Mutating a helical minibinder against a Fabeae lipid transfer family protein

The target was a bifunctional inhibitor/plant lipid transfer protein/seed storage helical domain-containing protein from Fabeae. The site was mostly helical, taking in a hydrophobic N-terminal helix, a short loop, and further helices that mix nonpolar, polar and charged side chains.

Target sequence: MKNLSMILTFLVLFLLSMEKVHGFDCGAAETSLLSCKPFLIGQDNKPPTSCCLGVRFIESSAPTVEERRAACECLKRLANQISNFRDDLAASLPELCGVHLGYTISRHMDCNNIP

The starting minibinder had 63 residues arranged in two helices: DQLLEELEEALFEASWEIYKKKFEAKYNRKLTEEEIQLLRKAYRIQFEGYMREVRAALAALQQ

Predicted starting complex, target first:
Amino acid sequence: MKNLSMILTFLVLFLLSMEKVHGFDCGAAETSLLSCKPFLIGQDNKPPTSCCLGVRFIESSAPTVEERRAACECLKRLANQISNFRDDLAASLPELCGVHLGYTISRHMDCNNIP
Amino acid sequence: DQLLEELEEALFEASWEIYKKKFEAKYNRKLTEEEIQLLRKAYRIQFEGYMREVRAALAALQQ
Repeated sequence: MKNLSMILTFLVLFLLSMEKVHGFDCGAAETSLLSCKPFLIGQDNKPPTSCCLGVRFIESSAPTVEERRAACECLKRLANQISNFRDDLAASLPELCGVHLGYTISRHMDCNNIP
Repeated sequence: DQLLEELEEALFEASWEIYKKKFEAKYNRKLTEEEIQLLRKAYRIQFEGYMREVRAALAALQQ
């Protein structure tokens, strides 16, 4: 009896967390973008498909304006952690991957002024 | 508790399959094995975020 009630409570809370909690997870974003690094530092001439999958993961994980601002802040932080990061390559990345983020990726982007 | 750990893992596997199918449908293509492994890793991190919220809520209910 206690175990069944706990199982039902756990499932309800999980379903609610999936539908109502939208917090953007920067660790997941960083993991999804790992293969982008050689392109972003100029070692590759185009992003691999796994990098573009990561860009799509970022877009899909930020459906609201608040989550897009969190994604923007996350990407800015990650960009500033990468040695030899090329802002010009990062700015081209969403278009090269066929993804529309609504902001330009750079180490200096203004995340408070995005759609 | 061992029951909660089993529930979390079963829920991860079930929700991962749903997430993967929705992702493939939205972007109208099948993912390669390499892409699946990357997306699964990223999803697991996001899922742990959900579980942190669930565990906090459960702890609050037991007070």

All structures and binding effects described here were predicted by computation, and none were measured. Each candidate was made from the best design up to that point, called the reference, and compared with it.

The first candidate combined E34L and E35Q and was predicted to bind worse than the starting design. Binder E34 had made no consistent contact, while E35, beside it on the second helix, had rested against target L53. The mutant could not be placed reliably on the target, so it had no contacts to compare. Both mutations removed a negative charge, and this candidate could not separate their effects.

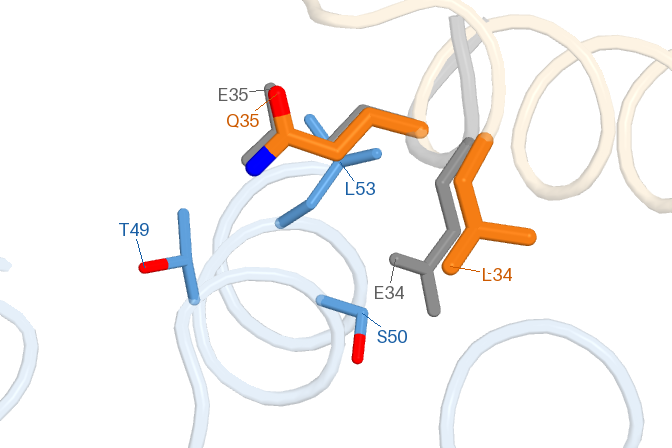
E34L and E35Q are shown near target T49, S50 and L53, with old side chains in gray, new ones in orange and target residues in blue. In every panel, a dashed line is a polar contact in that particular model; the text follows the consensus of the predictions, so the two can differ.

Pairing L38I with K41R left predicted affinity about the same. Binder L38 had touched target S32 and S50, whereas isoleucine touched S50 and L53. Arginine at 41 lay against target T31, just as lysine had. Both swaps preserved the character of the side chain, which probably explained the even result, and neither was kept.

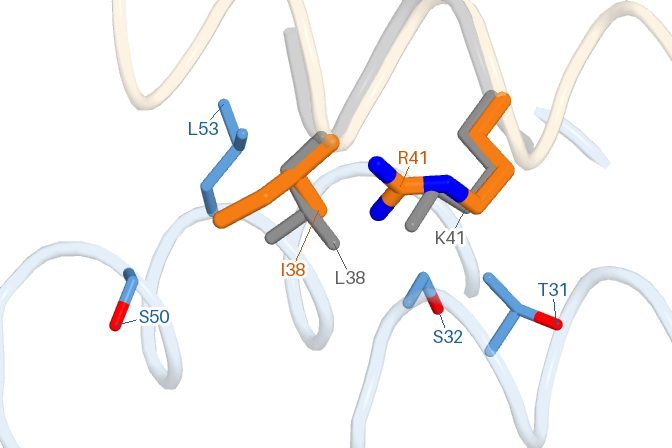
L38I and K41R are shown with target T31, S32, S50 and L53.

A57I was expected to make little difference. Alanine at this position, late in the second helix, already reached target L13, and the larger isoleucine found no additional partner. The starting design remained the reference.

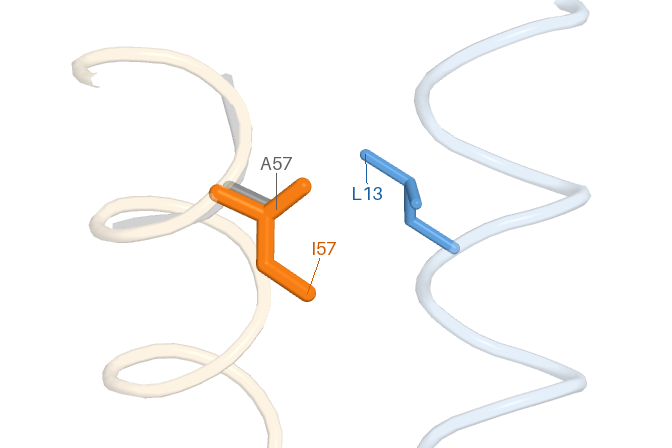
A57I is shown beside target L13.

With E53N, predicted binding was essentially unchanged. The glutamate had only grazed target V21, and the asparagine only grazed target S17, suggesting a peripheral position. Elsewhere, binder Y50 gained a backbone hydrogen bond to target S17 while binder L3 lost touch with target N3. The mutation was dropped.

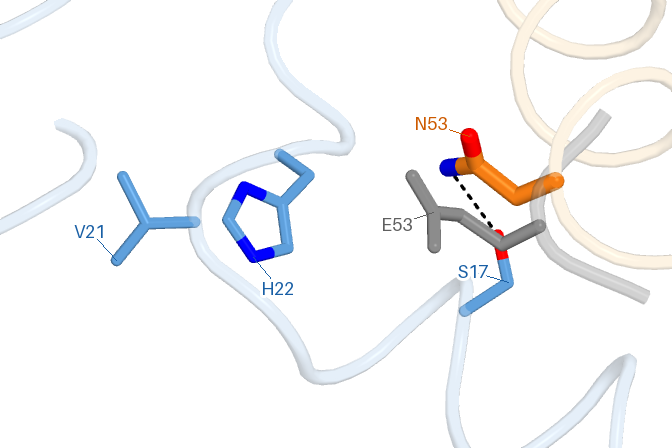
E53N is shown near target S17, V21 and H22.

Y50H was predicted to boost binding. The tyrosine, on the second helix, had lain against target F14, S17 and M18. Histidine instead contacted target S17, K20 and V21, and hydrogen bonded to both the side chain and backbone of S17. Binder L7 also shifted from target I7 to L11, binder Q46 reached target D25, and binder L58 reached target M6. The smaller side chain may have fitted this spot more comfortably, with the hydrogen bonds a possible bonus. This candidate became the reference.

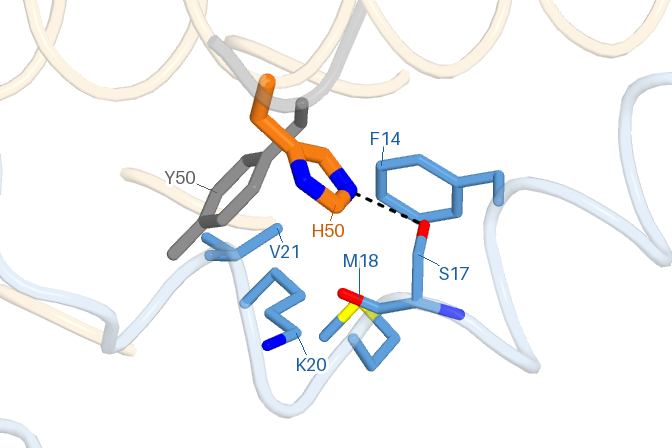
Y50H is shown among target F14, S17, M18, K20 and V21.

When D1N and L38Q were introduced together, predicted affinity rose. At the binder's N terminus, aspartate had lacked a stable partner, while asparagine touched target M6. Glutamine at 38 kept the contacts that leucine made in the reference, with target S50 and L53, and added a hydrogen bond to the S50 backbone. Glutamine can pack with its methylene groups while its amide bonds to a backbone, a plausible advantage here, although neither mutation was tested alone. Both were carried forward.

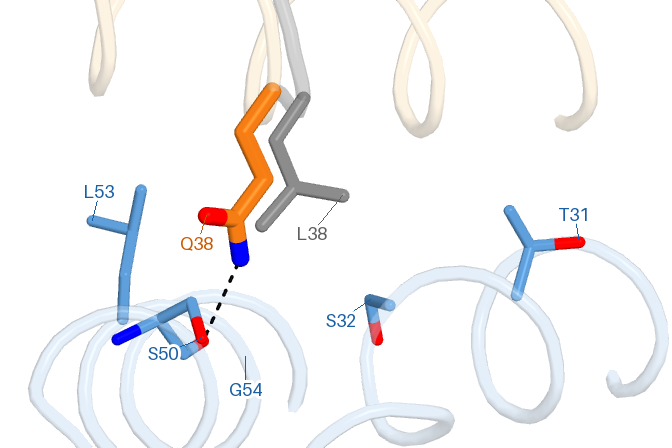
L38Q is shown with target T31, S32, S50, L53 and G54.

E35Q on its own was expected to hurt, and it was discarded. Glutamine sat against target L53 as glutamate had, and the only contact lost was the distant one between binder N1 and target M6. The local contacts did not explain the decline. Since the first candidate also contained E35Q, the negative charge may have mattered through longer-range electrostatics.

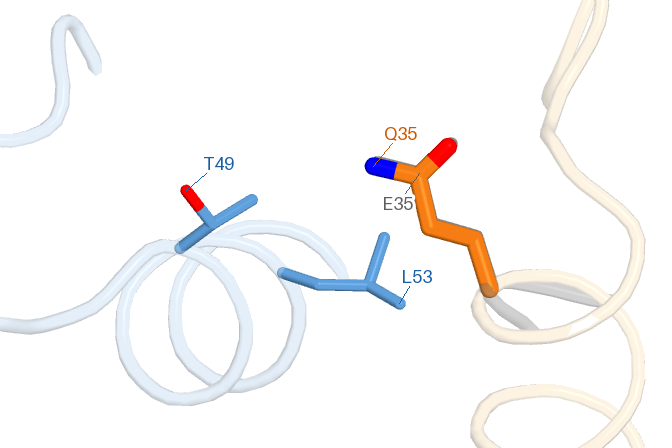
E35Q is shown next to target T49 and L53.

L7G produced no clear change in predicted affinity. The leucine, on the first helix, had nestled against target F10 and L11, and glycine held no lasting contact. Binder N1 and L4 also lost target M6 and binder L61 lost target L13, while binder H50 gained target K20. Removing hydrophobic packing and putting glycine in a helix would usually be costly, and the contacts did not show why it was tolerated. The reference kept its leucine.

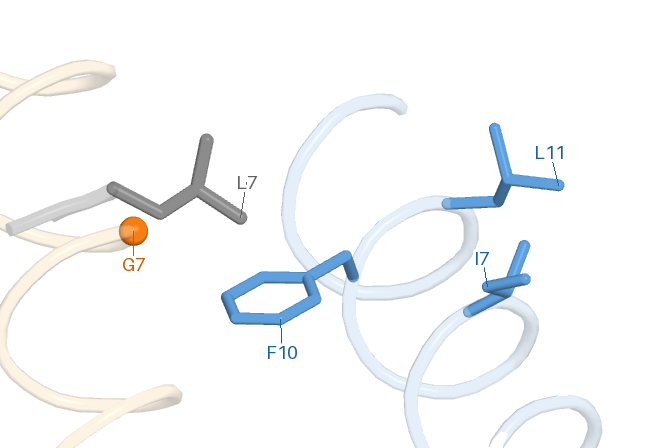
L7G is shown opposite target I7, F10 and L11.

A candidate carrying S15T, E17P and V54T was predicted to bind about as well as the reference. Threonine at 15 brushed target F14, where serine had made no regular contact, and position 17 stayed out of the interface. Threonine at 54 retained valine's contacts with target F10, L13 and F14, probably because the two have similar shapes. Binder F23 gained target F57 as binder L39 lost it. Binder Y19 lost its hydrogen bond to target S60, and binder N1 left target M6. None of these mutations was adopted.

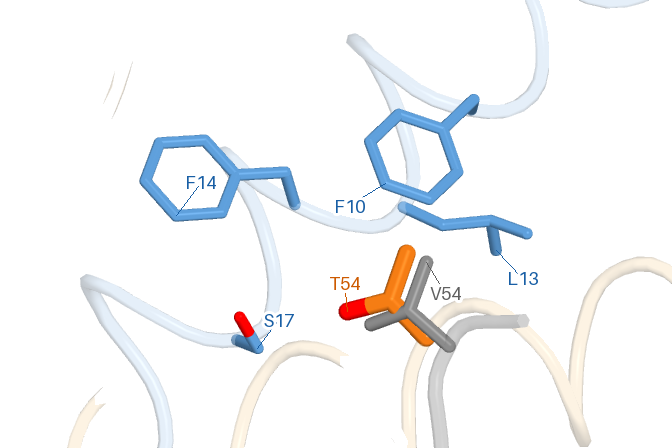
V54T is shown with target F10, L13, F14 and S17.

L3T was expected to be neutral and was not retained. Leucine had touched target N3 and I7, and the shorter threonine kept only I7. Binder N1 and Q46 also parted from target M6 and D25, respectively. Exact packing at this end of the first helix seemed to count for little.

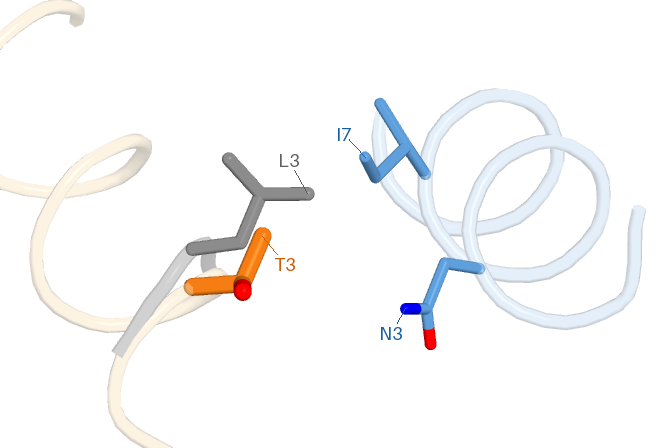
L3T is shown near target N3 and I7.

With K26M and I45T together, predicted affinity fell sharply. In the reference, binder K26 lay just within reach of target E59 and S60, and binder I45 pressed against target A28 and T31. No trustworthy bound arrangement emerged for the mutant. Removing a positive charge near a glutamate could have been responsible, as could making a hydrophobic contact smaller and more polar. Both mutations were set aside.

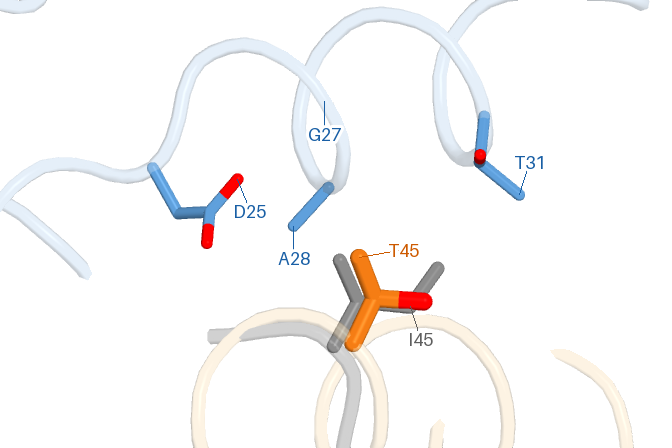
I45T is shown with target D25, G27, A28 and T31.

A42D was predicted to diminish binding greatly. The alanine, on the second helix, had faced the ring of target F57, and the aspartate variant yielded no dependable complex. A carboxylate pushed against an aromatic face must shed water without gaining a charged partner, a likely reason for the loss. The reference stayed as it was.

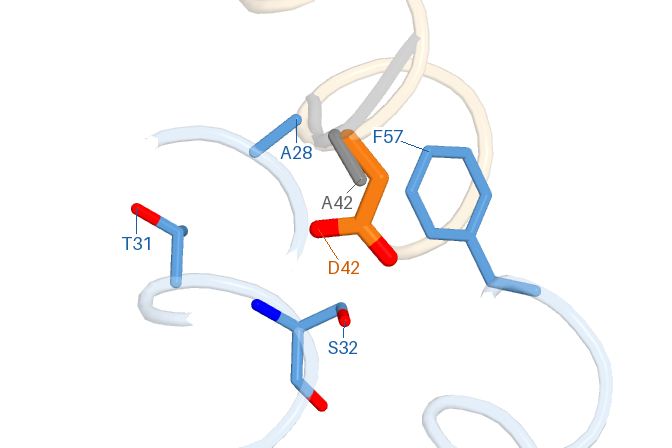
A42D, laid onto the earlier design's pose, is shown with target A28, T31, S32 and F57.

The combination of L4I, Y19F and H50M was predicted to bind better. Isoleucine at 4 preserved contact with target M6 and F10. Phenylalanine at 19 stayed on target F57 but gave up the hydrogen bond to target S60. Methionine at 50 covered target F14, S17 and M18, as histidine did in this reference, without the bond to S17. Elsewhere, binder Q46 went from simply touching target D25 to hydrogen bonding with its backbone. Binder L39 and I45 picked up target L53 and G27, respectively, and binder V54 lost target F14.

No single mutation could take the credit, but the hydrogen bonds at 19 and 50 were apparently dispensable. Flexible, nonpolar methionine may have suited the greasy target helix while, like histidine, avoiding tyrosine's bulk. All three mutations entered the reference.

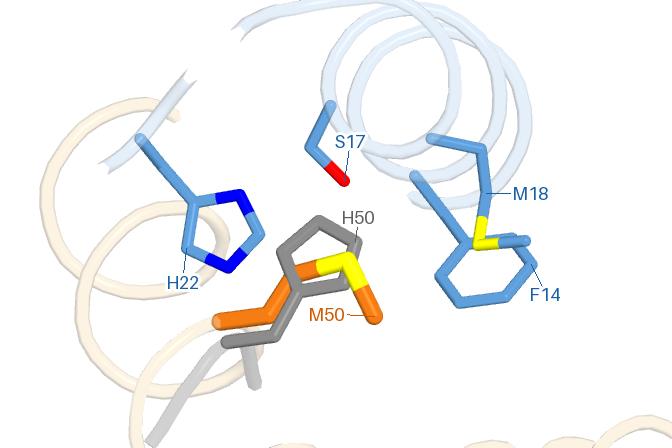
H50M is shown among target F14, S17, M18 and H22.

Q46K was expected to hurt badly and was rejected. Lysine still touched target D25 in the loop, but glutamine's hydrogen bond to that backbone disappeared, and binder M50 came away from target S17 and M18. A lysine next to an aspartate might look attractive, yet no salt bridge formed. This position seemed to need a well-placed amide more than an opposite charge.

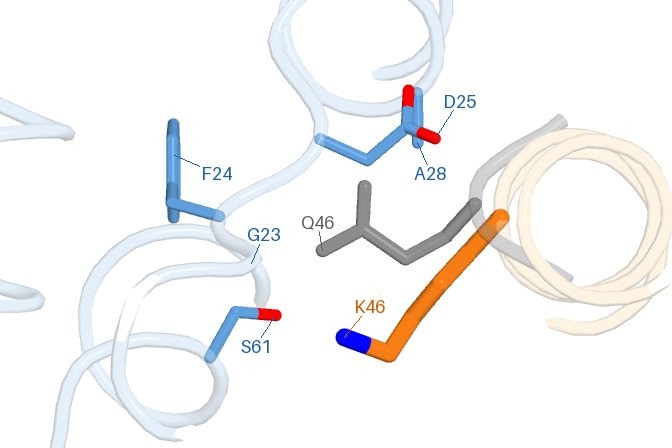
Q46K is shown with target G23, F24, D25, A28 and S61.

K26T caused a steep fall in predicted affinity. In this reference, binder K26 formed a salt bridge with target E59, whereas the threonine variant had no convincing placement on the target. Threonine is short, uncharged and less favorable in a helix. Together with the earlier candidate containing K26M, this pointed to a need for positive charge, and lysine stayed.

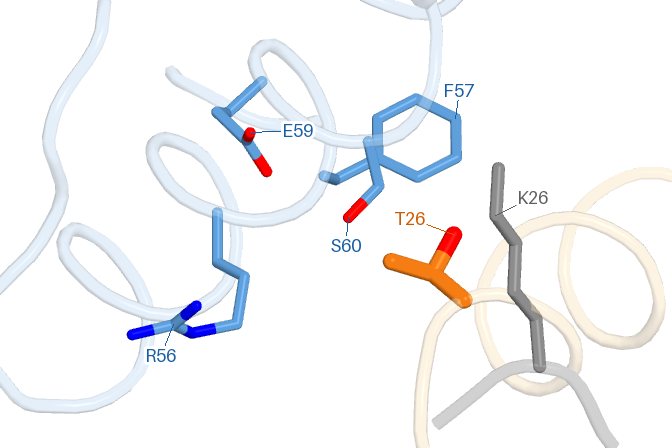
K26T is shown near target R56, F57, E59 and S60.

A42P was expected to help, and it became the new reference. Alanine had contacted only target F57, while proline reached A28 and T31 as well. Binder Y27 gained a hydrogen bond to target S60, binder Y43 met target F57 and binder Q46 met target A28, although binder K41 lost target T31. Proline usually disrupts helices, but here its compact nonpolar ring may have filled the space better or adjusted the helix favorably. Either reading was compatible with the poor prediction for aspartate at the same position.

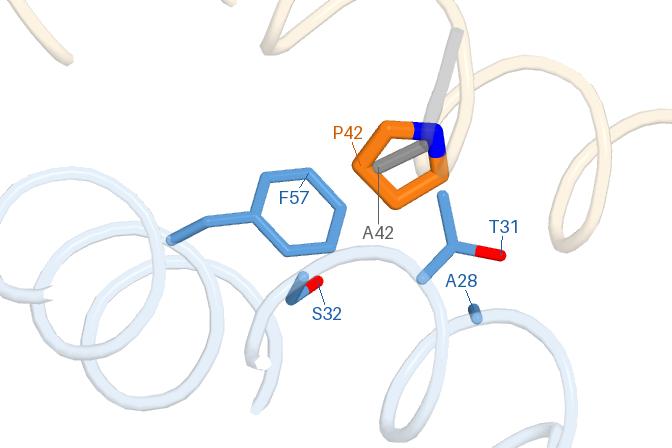
A42P is shown with target A28, T31, S32 and F57.

Predicted binding held roughly level with K26R, so the reference was unchanged. Arginine preserved the salt bridge to target E59, while binder P42 gained target S32 and binder Y27 lost its bond to target S60. This supported the idea that a long, positively charged side chain was what mattered at 26.

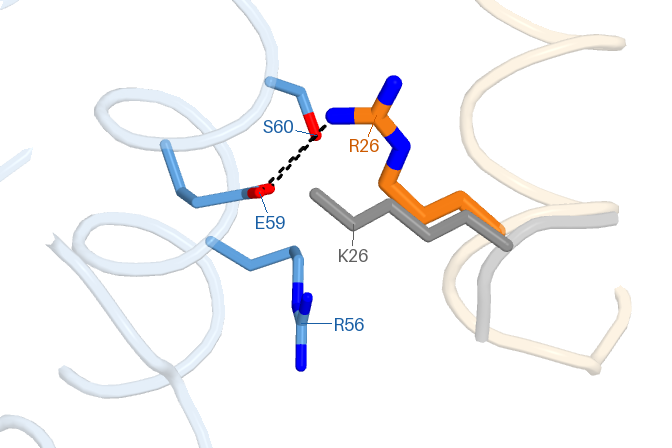
K26R is shown beside target R56, E59 and S60.

The best design overall was the A42P candidate, which differed from the start by D1N, L4I, Y19F, L38Q, A42P and Y50M, the last reached by way of histidine. It was predicted to bind far better than the starting design, and its interface was modelled with confidence.

Final sequence: NQLIEELEEALFEASWEIFKKKFEAKYNRKLTEEEIQQLRKPYRIQFEGMMREVRAALAALQQ

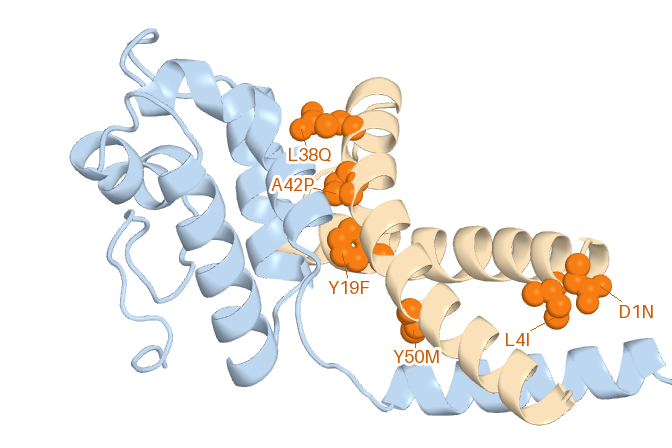
The whole final complex is shown with the target in pale blue, the binder in pale orange and the side chains that differ from the start as orange spheres.

Overall, the predictions favored broad hydrophobic contact supported by a few specific polar interactions. Binder I4, L7, L11, M50, M51, V54 and L58 covered the target's N-terminal helix around F10, L13 and F14, though binder positions 3, 7, 54 and 57 tolerated the substitutions tried. Binder F19, L39, P42 and Y43 surrounded target F57, with a compact nonpolar residue preferred at 42. The favored polar residues were lysine or arginine at 26 facing target E59, glutamine at 46 bonding to the target D25 backbone and, less certainly, glutamine at 38 bonding to the target S50 backbone. The predictions argued against neutralizing binder K26 or E35, placing an acid at 42, or trading the amide at 46 for lysine.